Side-chain replacements in a minibinder against an HxlR-type protein

The target is an HxlR-type helix-turn-helix domain-containing protein from Pseudomonadota. Its sequence, which may be one domain of the protein, is: MDHTIHGRPYEQTEDGPRFRPCAPHGVLARLGDKWTILVLSHLAVASGHRLRFSELKHGIEGITQRMLTLTLRNLERDGLLNRHYFPEVPPRVEYELTDMGASMLPALEGFTSWIRENWPRMEACRQTFDKARE

The site is largely helical, with adjoining loops, and faces a helical minibinder of 76 residues. The binder's starting sequence is: SEEDERAIAEGLRDVENFPGTPAEKRRRLSAYLRQLARIEARNGGILSDSELFAILSTISLGAQVRREEEEEAAAQ

Co-folded model of the target and the binder:
């Protein structure tokens, strides 16, 4: 929901007003979107972090042209990718991660490494928890 | 399904251990992502924990391939 009042981000609570965190609005929701994750993953593994629209469409089973277009527009609006138009016959459109978009990949790698490193212990904890409730 | 979980795990092991050129590794990673998307589509459009982890792992592997490629170019 929109929580901006008088141009400053804050919210009214039962304990009075407080400023909400200075996080970009909607970024976490968009990053958690299935189509966004799939588009970013295909670009991340591609040579030069660049793919044609048709390559993305074929790589993501079940995505409609409308959904792919919307997903790419939002990523472009966020500055995470650039759209390149080539006036060929027929025209070619490509999408490429920006430097900012590419800079997100090390953060995802760190998170993935943490999961890989810790999931055996997490599984052991879960089993202990479940056994205690039998 | 148990078949899907096995396919996800086997596919991840394959791309993690695949020997090859950067281009070959990228093609294998892309093919694996397409397989994961097919599994997701078969399961009502929901990414399981295993699929999400596999996707994040392929992003990490792609980053590793790119760094290896850049290191080789810099060494010349």
């Amino acid at each position: 929901m929109d929580h901006t009042i008088h141009g400053r981000p804050y919210e009214q609570t039962e304990d009075g007003p407080r400023f909400r965190p200075c996080a970009p609005h909607g970024v976490l929701a968009r990053l958690g979107d299935k189509w966004t994750i799939l588009v970013l993953s295909h670009l991340a593994v591609a040579s030069g972090h660049r793919l044609r629209f048709s390559e993305l469409k074929h790589g993501i089973e079940g995505i409609t042209q409308r959904m792919l277009t919307l997903t790419l527009r939002n990523l472009e609006r966020d500055g995470l990718l650039n759209r390149h138009y080539f006036p060929e016959v027929p025209p070619r459109v490509e999408y490429e991660l920006t430097d900012m978009g590419a800079s997100m990949l090390p953060a995802l790698e760190g998170f993935t490494s943490w999961i890989r490193e810790n999931w055996p212990r997490m599984e052991a904890c879960r089993q202990t928890f479940d056994k205690a409730r039998e | 399904s148990e078949e899907d979980e096995r396919a996800i795990a086997e596919g991840l092991r394959d791309v993690e251990n695949f020997p090859g050129t950067p281009a070959e590794k990228r093609r294998r990673l892309s093919a694996y992502l397409r397989q994961l998307a097919r599994i997701e589509a078969r399961n009502g459009g929901i990414l399981s924990d295993s699929e999400l982890f596999a996707i994040l792992s392929t992003i990490s592997l792609g980053a590793q391939v790119r760094r290896e490629e850049e290191e080789e170019a810099a060494a010349q």

On the target, one helical stretch presents Lys34, Ile37, Leu38, Ser41, His42, Ala44 and Val45, and another presents Leu105, Glu109, Thr112, Ile115 and Arg116. The segments from Ala46 to His49 and from His58 to Glu61 also contribute.

Every structure described here is computed, and every rise, fall or lack of change in binding is an estimate rather than a measurement. Replacements are always in the binder. Each design is built from and compared with the reference, meaning the best design so far, which is initially the starting sequence.

Does predicted binding rise after Ser60→Tyr? No, it stays about level. In the binder's third helix, either side chain rests against target Glu109. Binder Arg34 and Ile55 pick up contacts with target His58 and Leu38, while binder Phe53 loses target Thr112. The aromatic ring seems to fit without offering a net advantage, and serine stays.

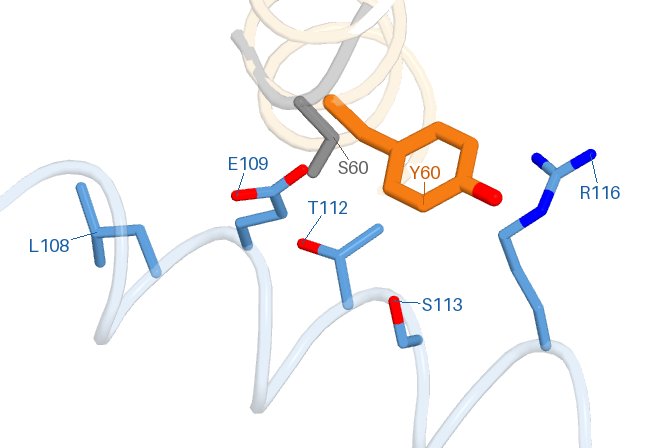
Ser60→Tyr near target Glu109 and Thr112, with the old side chain gray, the new one orange and target residues blue. Throughout, dashed lines are the polar contacts of just the one model drawn; the description keeps to bonds found in a majority of the models.

How is predicted binding affected by Arg34→Ser? Hardly at all. In the binder's second helix, arginine lies against target Gly59, whereas serine forms a hydrogen bond to that residue's backbone. A long, positive side chain appears unnecessary here, but the reference is unchanged.

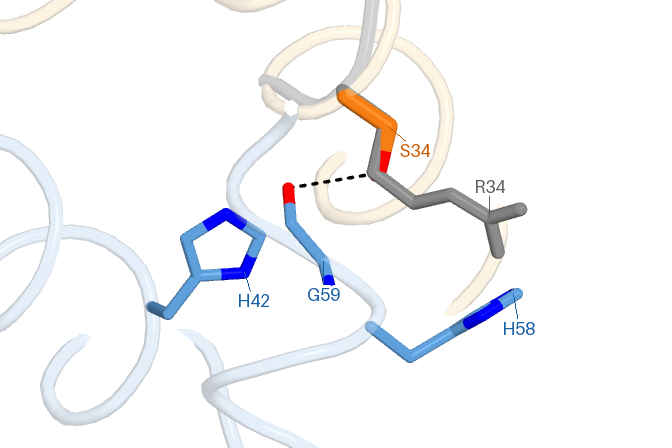
Arg34→Ser beside target His42, His58 and Gly59.

Can I make Glu16→Asn, Arg38→Tyr and Ile55→Ala together without worrying about losing binding? No, binding is expected to drop sharply. In the reference, binder Glu16 in the first helix forms a salt bridge with target Arg116, binder Arg38 meets target Glu61, and binder Ile55 grazes target Ile37, Leu38 and Ser41. This design has no reliable bound arrangement. Lost charge pairing and lost hydrophobic bulk could both matter, but their effects cannot be separated.

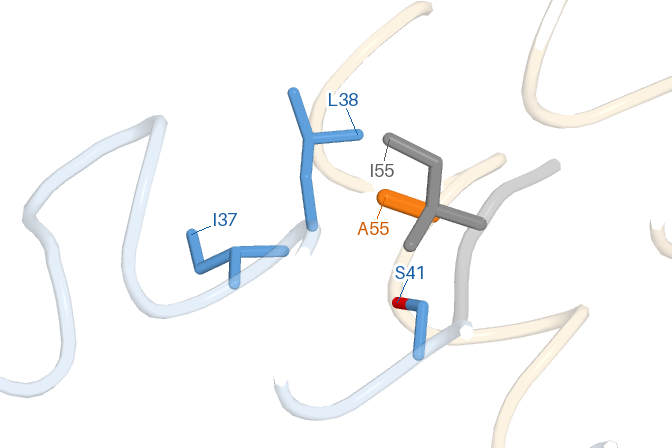
Ile55→Ala with target Ile37, Leu38 and Ser41.

Can Gln64→Lys be regarded as beneficial for engaging the target? No, it is predicted to make little difference. The glutamine, in the third helix, only brushes target Glu109, and lysine finds no lasting partner despite its complementary charge. New contacts from binder Ile55 to target Leu38 and binder Ser60 to target Thr112 bring no clear benefit, so glutamine stays.

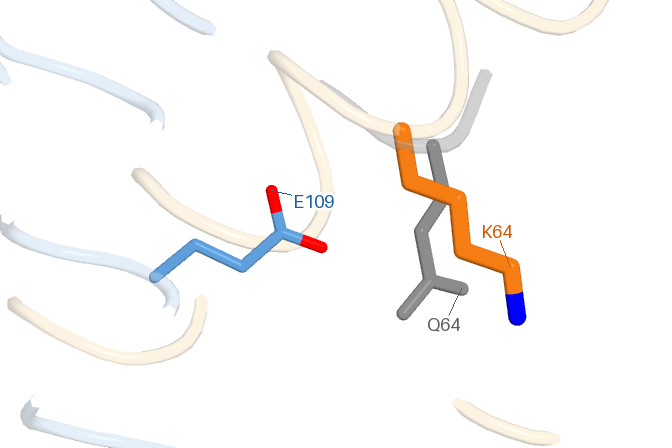
Gln64→Lys near target Glu109.

Does modelled binding rise after Thr58→Pro? No, it falls steeply. The threonine makes only glancing contact with target Val45, but it sits within the binder's third helix. Proline lacks the backbone amide hydrogen that a helix uses for hydrogen bonding, so distortion may explain why this design cannot be placed on the target with confidence.

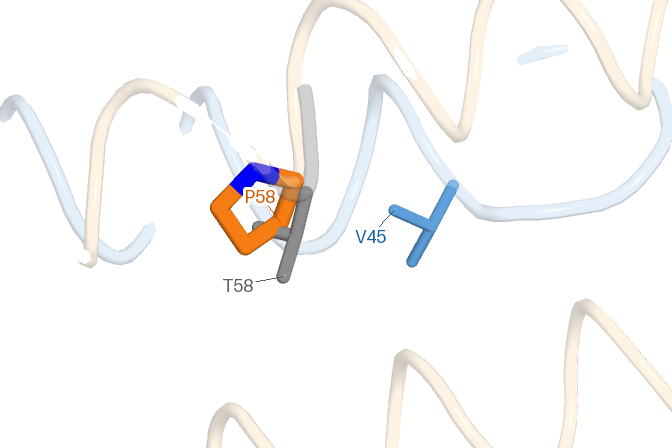
Thr58→Pro near target Val45.

How does Ile59→Lys affect predicted binding? Very negatively. From the third helix, isoleucine nestles against target Ser41, Ala44 and Leu108, and with lysine no dependable complex emerges. The likely problem is the cost of burying a charge in a mostly nonpolar patch.

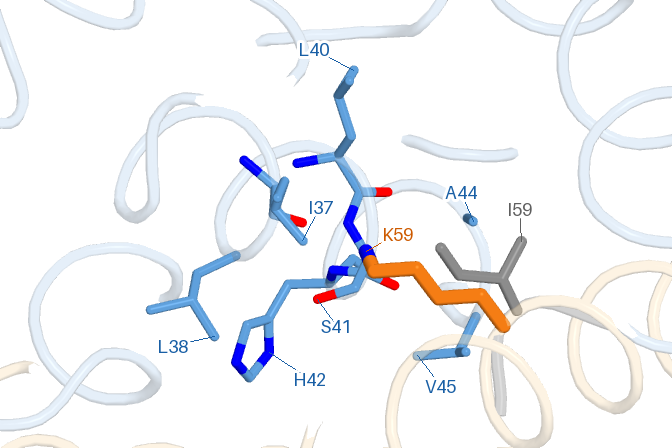
Ile59→Lys laid onto the reference pose, near target Ile37, Ser41 and Ala44.

Can I introduce Leu33→Phe without risking binding? No, a large loss is predicted. This leucine in the second helix fits against target Ser41, His42 and Val45, while the phenylalanine design has no trustworthy placement. Both residues are hydrophobic, which suggests that the larger, rigid ring is a poor match in shape.

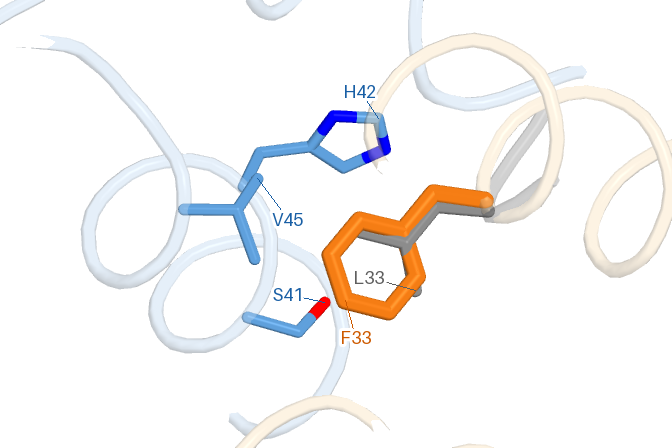
Leu33→Phe laid onto the reference pose, with target Ser41, His42 and Val45.

Can Gly62→Leu be considered helpful for engaging the target? No, it is computed to be highly detrimental. The glycine, in the third helix, just skims target Val45. There may be little room for a side chain where the helices approach, although the leucine design's position on the target is too uncertain to confirm a clash.

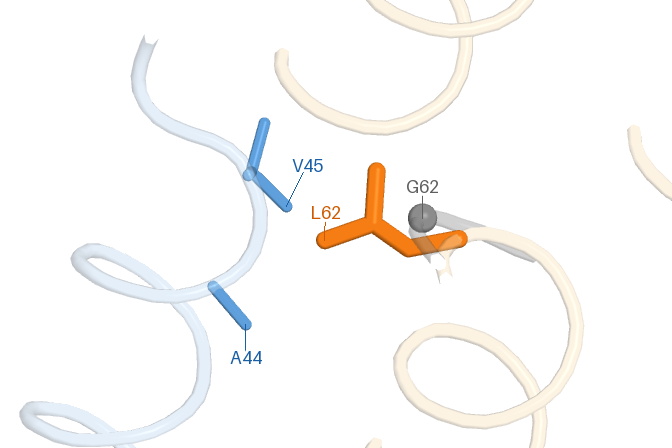
Gly62→Leu beside target Ala44 and Val45.

Does predicted binding rise after Ala63→Val? Yes, it rises greatly. Alanine in the third helix scarcely reaches target Glu109, whereas valine sits against both Glu109 and Leu105 of the target. Its two extra methyl groups plausibly fill a gap beside the leucine. This design becomes the reference, and Val63 is carried forward.

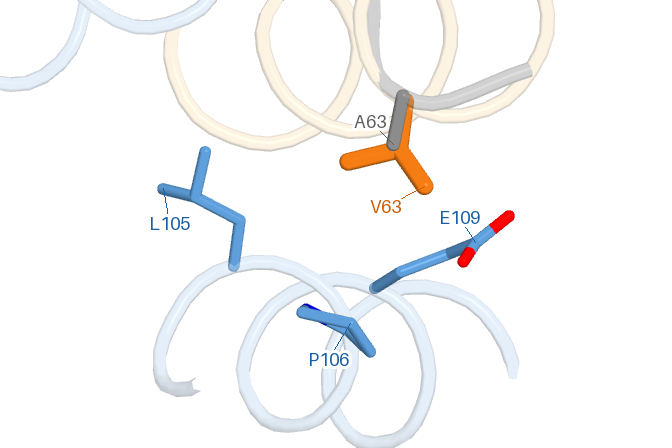
Ala63→Val with target Leu105, Pro106 and Glu109.

How is modelled binding affected by Val63→Arg? Negatively. Arginine keeps valine's contacts with target Leu105 and Glu109, adds target Pro106 and forms a salt bridge to that glutamate. Contacts also appear elsewhere, including a hydrogen bond from binder Arg66 to target His49. These gains do not explain the decline. Perhaps confining a flexible, charged side chain costs more than the salt bridge returns. Valine stays.

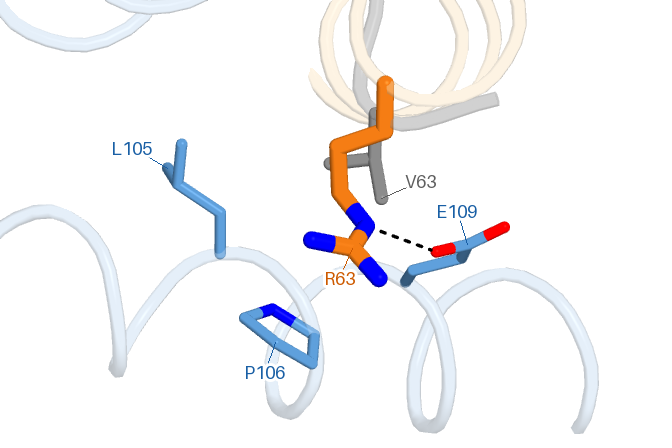
Val63→Arg with target Leu105, Pro106 and Glu109.

Can I combine Glu40→Ile, Ile55→Phe and Ile59→Met without sacrificing binding? No, predicted binding drops a long way. Binder Ile40 still touches target Lys34 but cannot keep the glutamate's salt bridge. Binder Phe55 adds target Leu38 to the existing Ile37 contact, and binder Met59 reaches target Ile37, Leu40 and Leu108 as well as Ser41, Ala44 and Leu105.

Meanwhile, binder Gly45 loses its backbone hydrogen bond to target Lys34, and binder Ala41 and Val63 part from target Glu61 and Glu109, respectively. Extra bulk in the center may unseat the edges, though no single replacement can be blamed.

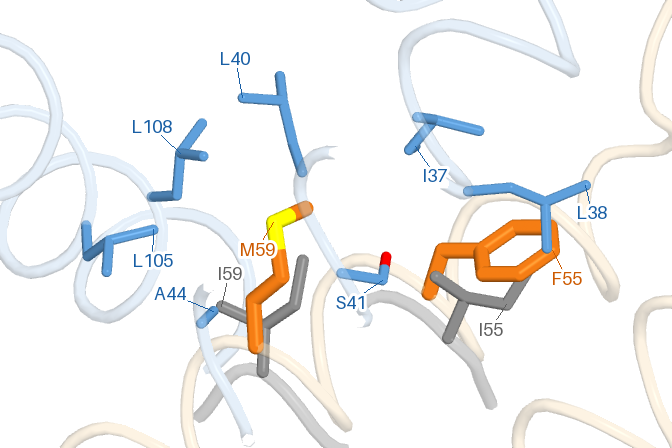
Ile59→Met and Ile55→Phe among target Ile37, Leu38, Ser41, Leu105 and Leu108.

Can Leu29→Met, Arg34→Thr and Glu71→Ala together be regarded as beneficial? Yes, they improve predicted binding. In the second helix, methionine retains leucine's contact with target Val45, and threonine retains arginine's with target Gly59. Binder position 71, in the third helix, has no persistent partner before or after. The contacts therefore leave the gain unexplained, and all three replacements pass together into the new reference.

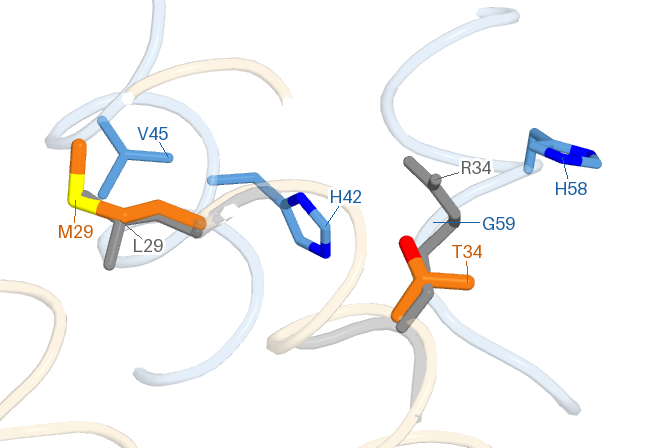
Arg34→Thr and Leu29→Met near target His42, Val45, His58 and Gly59.

Does computed binding rise after Thr34→Arg, Leu47→Pro and Thr58→Leu? No, it falls heavily, and no convincing complex is found. In the reference, binder Thr34 meets target Gly59, Leu47 in a binder loop leans on target Lys34, and binder Thr58 grazes target Val45. Earlier references tolerate Arg34, so suspicion falls more on a loop constrained by proline or on crowding at position 58, though neither is tested alone.

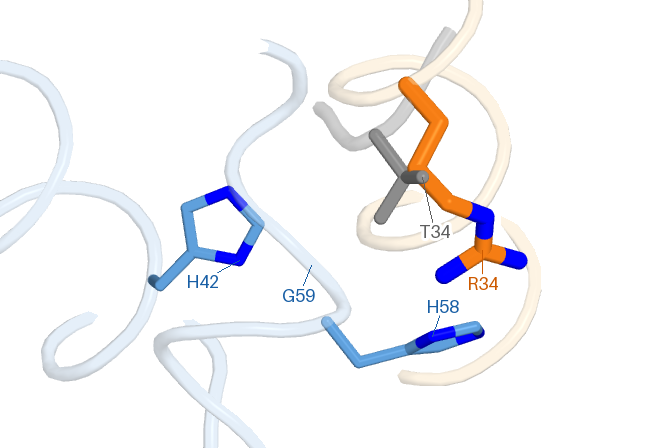
Thr34→Arg beside target His42, His58 and Gly59.

How does Glu40→Ser affect predicted binding? Positively. Toward the end of the second helix, glutamate's packing and salt bridge with target Lys34 give way to a hydrogen bond from serine, and binder Ala37 gains contact with target Leu38. The shorter side chain may let the helix settle more snugly while keeping a polar link. Ser40 is carried forward in the new reference.

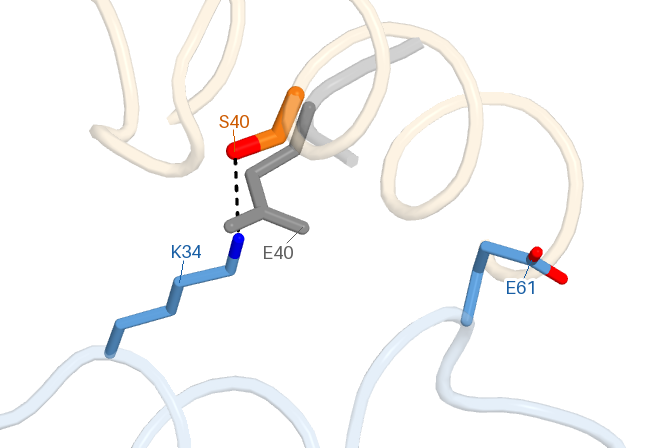
Glu40→Ser with target Lys34 and Glu61.

Can I make Ala37→Tyr without worrying about binding? No, binding is expected to weaken severely. Alanine in the second helix tucks against target Leu38 and Ile60, and tyrosine additionally reaches target Trp35 and Glu61. However, binder Arg38 and Ala41 lose target Glu61, and binder Ser40 loses its hydrogen bond to target Lys34. The ring seems to act as a wedge, making contacts at its neighbors' expense.

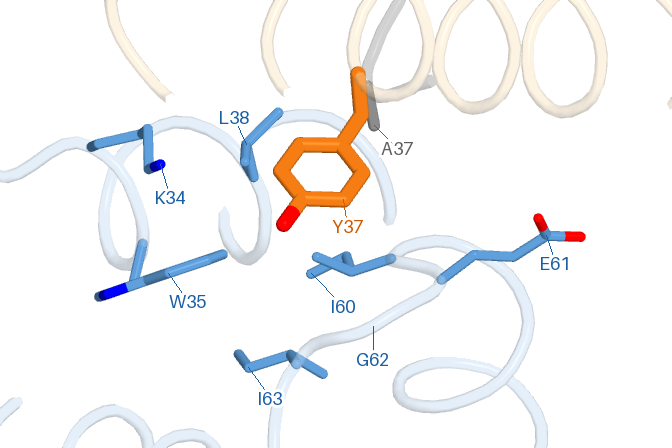
Ala37→Tyr among target Lys34, Trp35, Leu38, Ile60 and Glu61.

Can Ser57→His, Arg66→Lys and Arg67→His, all in the third helix, be counted as beneficial? No, together they reduce predicted binding. Serine's hydrogen bond to target Arg116 gives way to faint histidine contacts with target Thr112 and Arg116. Binder Lys66 keeps the contact with target His49, but binder His67 loses the salt bridge to target Glu109. Binder Val63 also leaves that glutamate, while binder Ile55 gains target Leu38. The missing polar links are a plausible cause, and the reference stands.

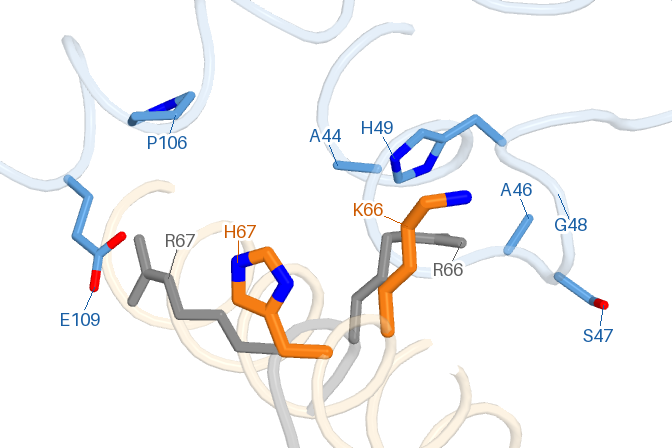
Arg66→Lys and Arg67→His near target His49, Pro106 and Glu109.

The best design overall carries Leu29→Met, Arg34→Thr, Glu40→Ser, Ala63→Val and Glu71→Ala. It is predicted to bind far better than the start, with a confidently modelled interface. Its sequence is: SEEDERAIAEGLRDVENFPGTPAEKRRRMSAYLTQLARISARNGGILSDSELFAILSTISLGVQVRREEEAEAAAQ

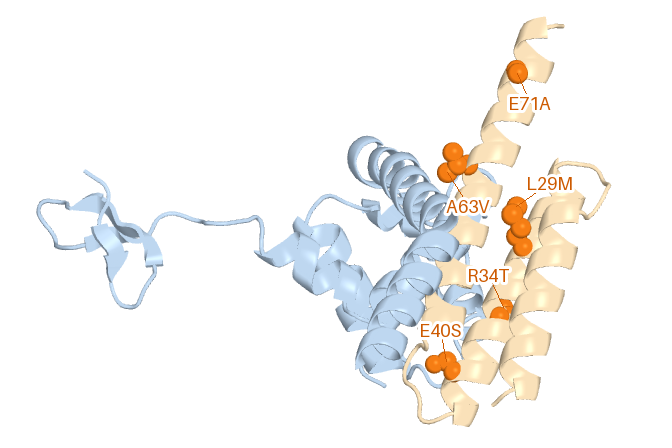
The final complex, with the target pale blue, the binder pale orange and side chains that differ from the start as orange spheres.

Against this target, the predictions favor a hydrophobic center with closely matched side-chain sizes. Binder Leu33 covers target Ser41, His42 and Val45, binder Ile59 meets target Ser41, Ala44 and Leu105, and a compact, branched Val63 suits target Leu105 and Glu109. Small residues are preferred at binder positions 37 and 62. Binder Phe53 lies against target Thr112, Ile115 and Arg116, though no replacement tests it.

Around that center, the predictions favor a short polar serine at binder position 40, facing target Lys34. The best design also keeps binder Glu16 and Ser57 paired with target Arg116, and binder Arg67 with target Glu109, although these are only ever changed in combinations. Binder positions 34, 60 and 64 appear more forgiving. The predictions argue against a charge at binder position 59 or 63, added bulk at 33, 37 or 62, and proline within the third helix. Extra contacts alone are a poor guide, especially when they displace those of neighboring residues.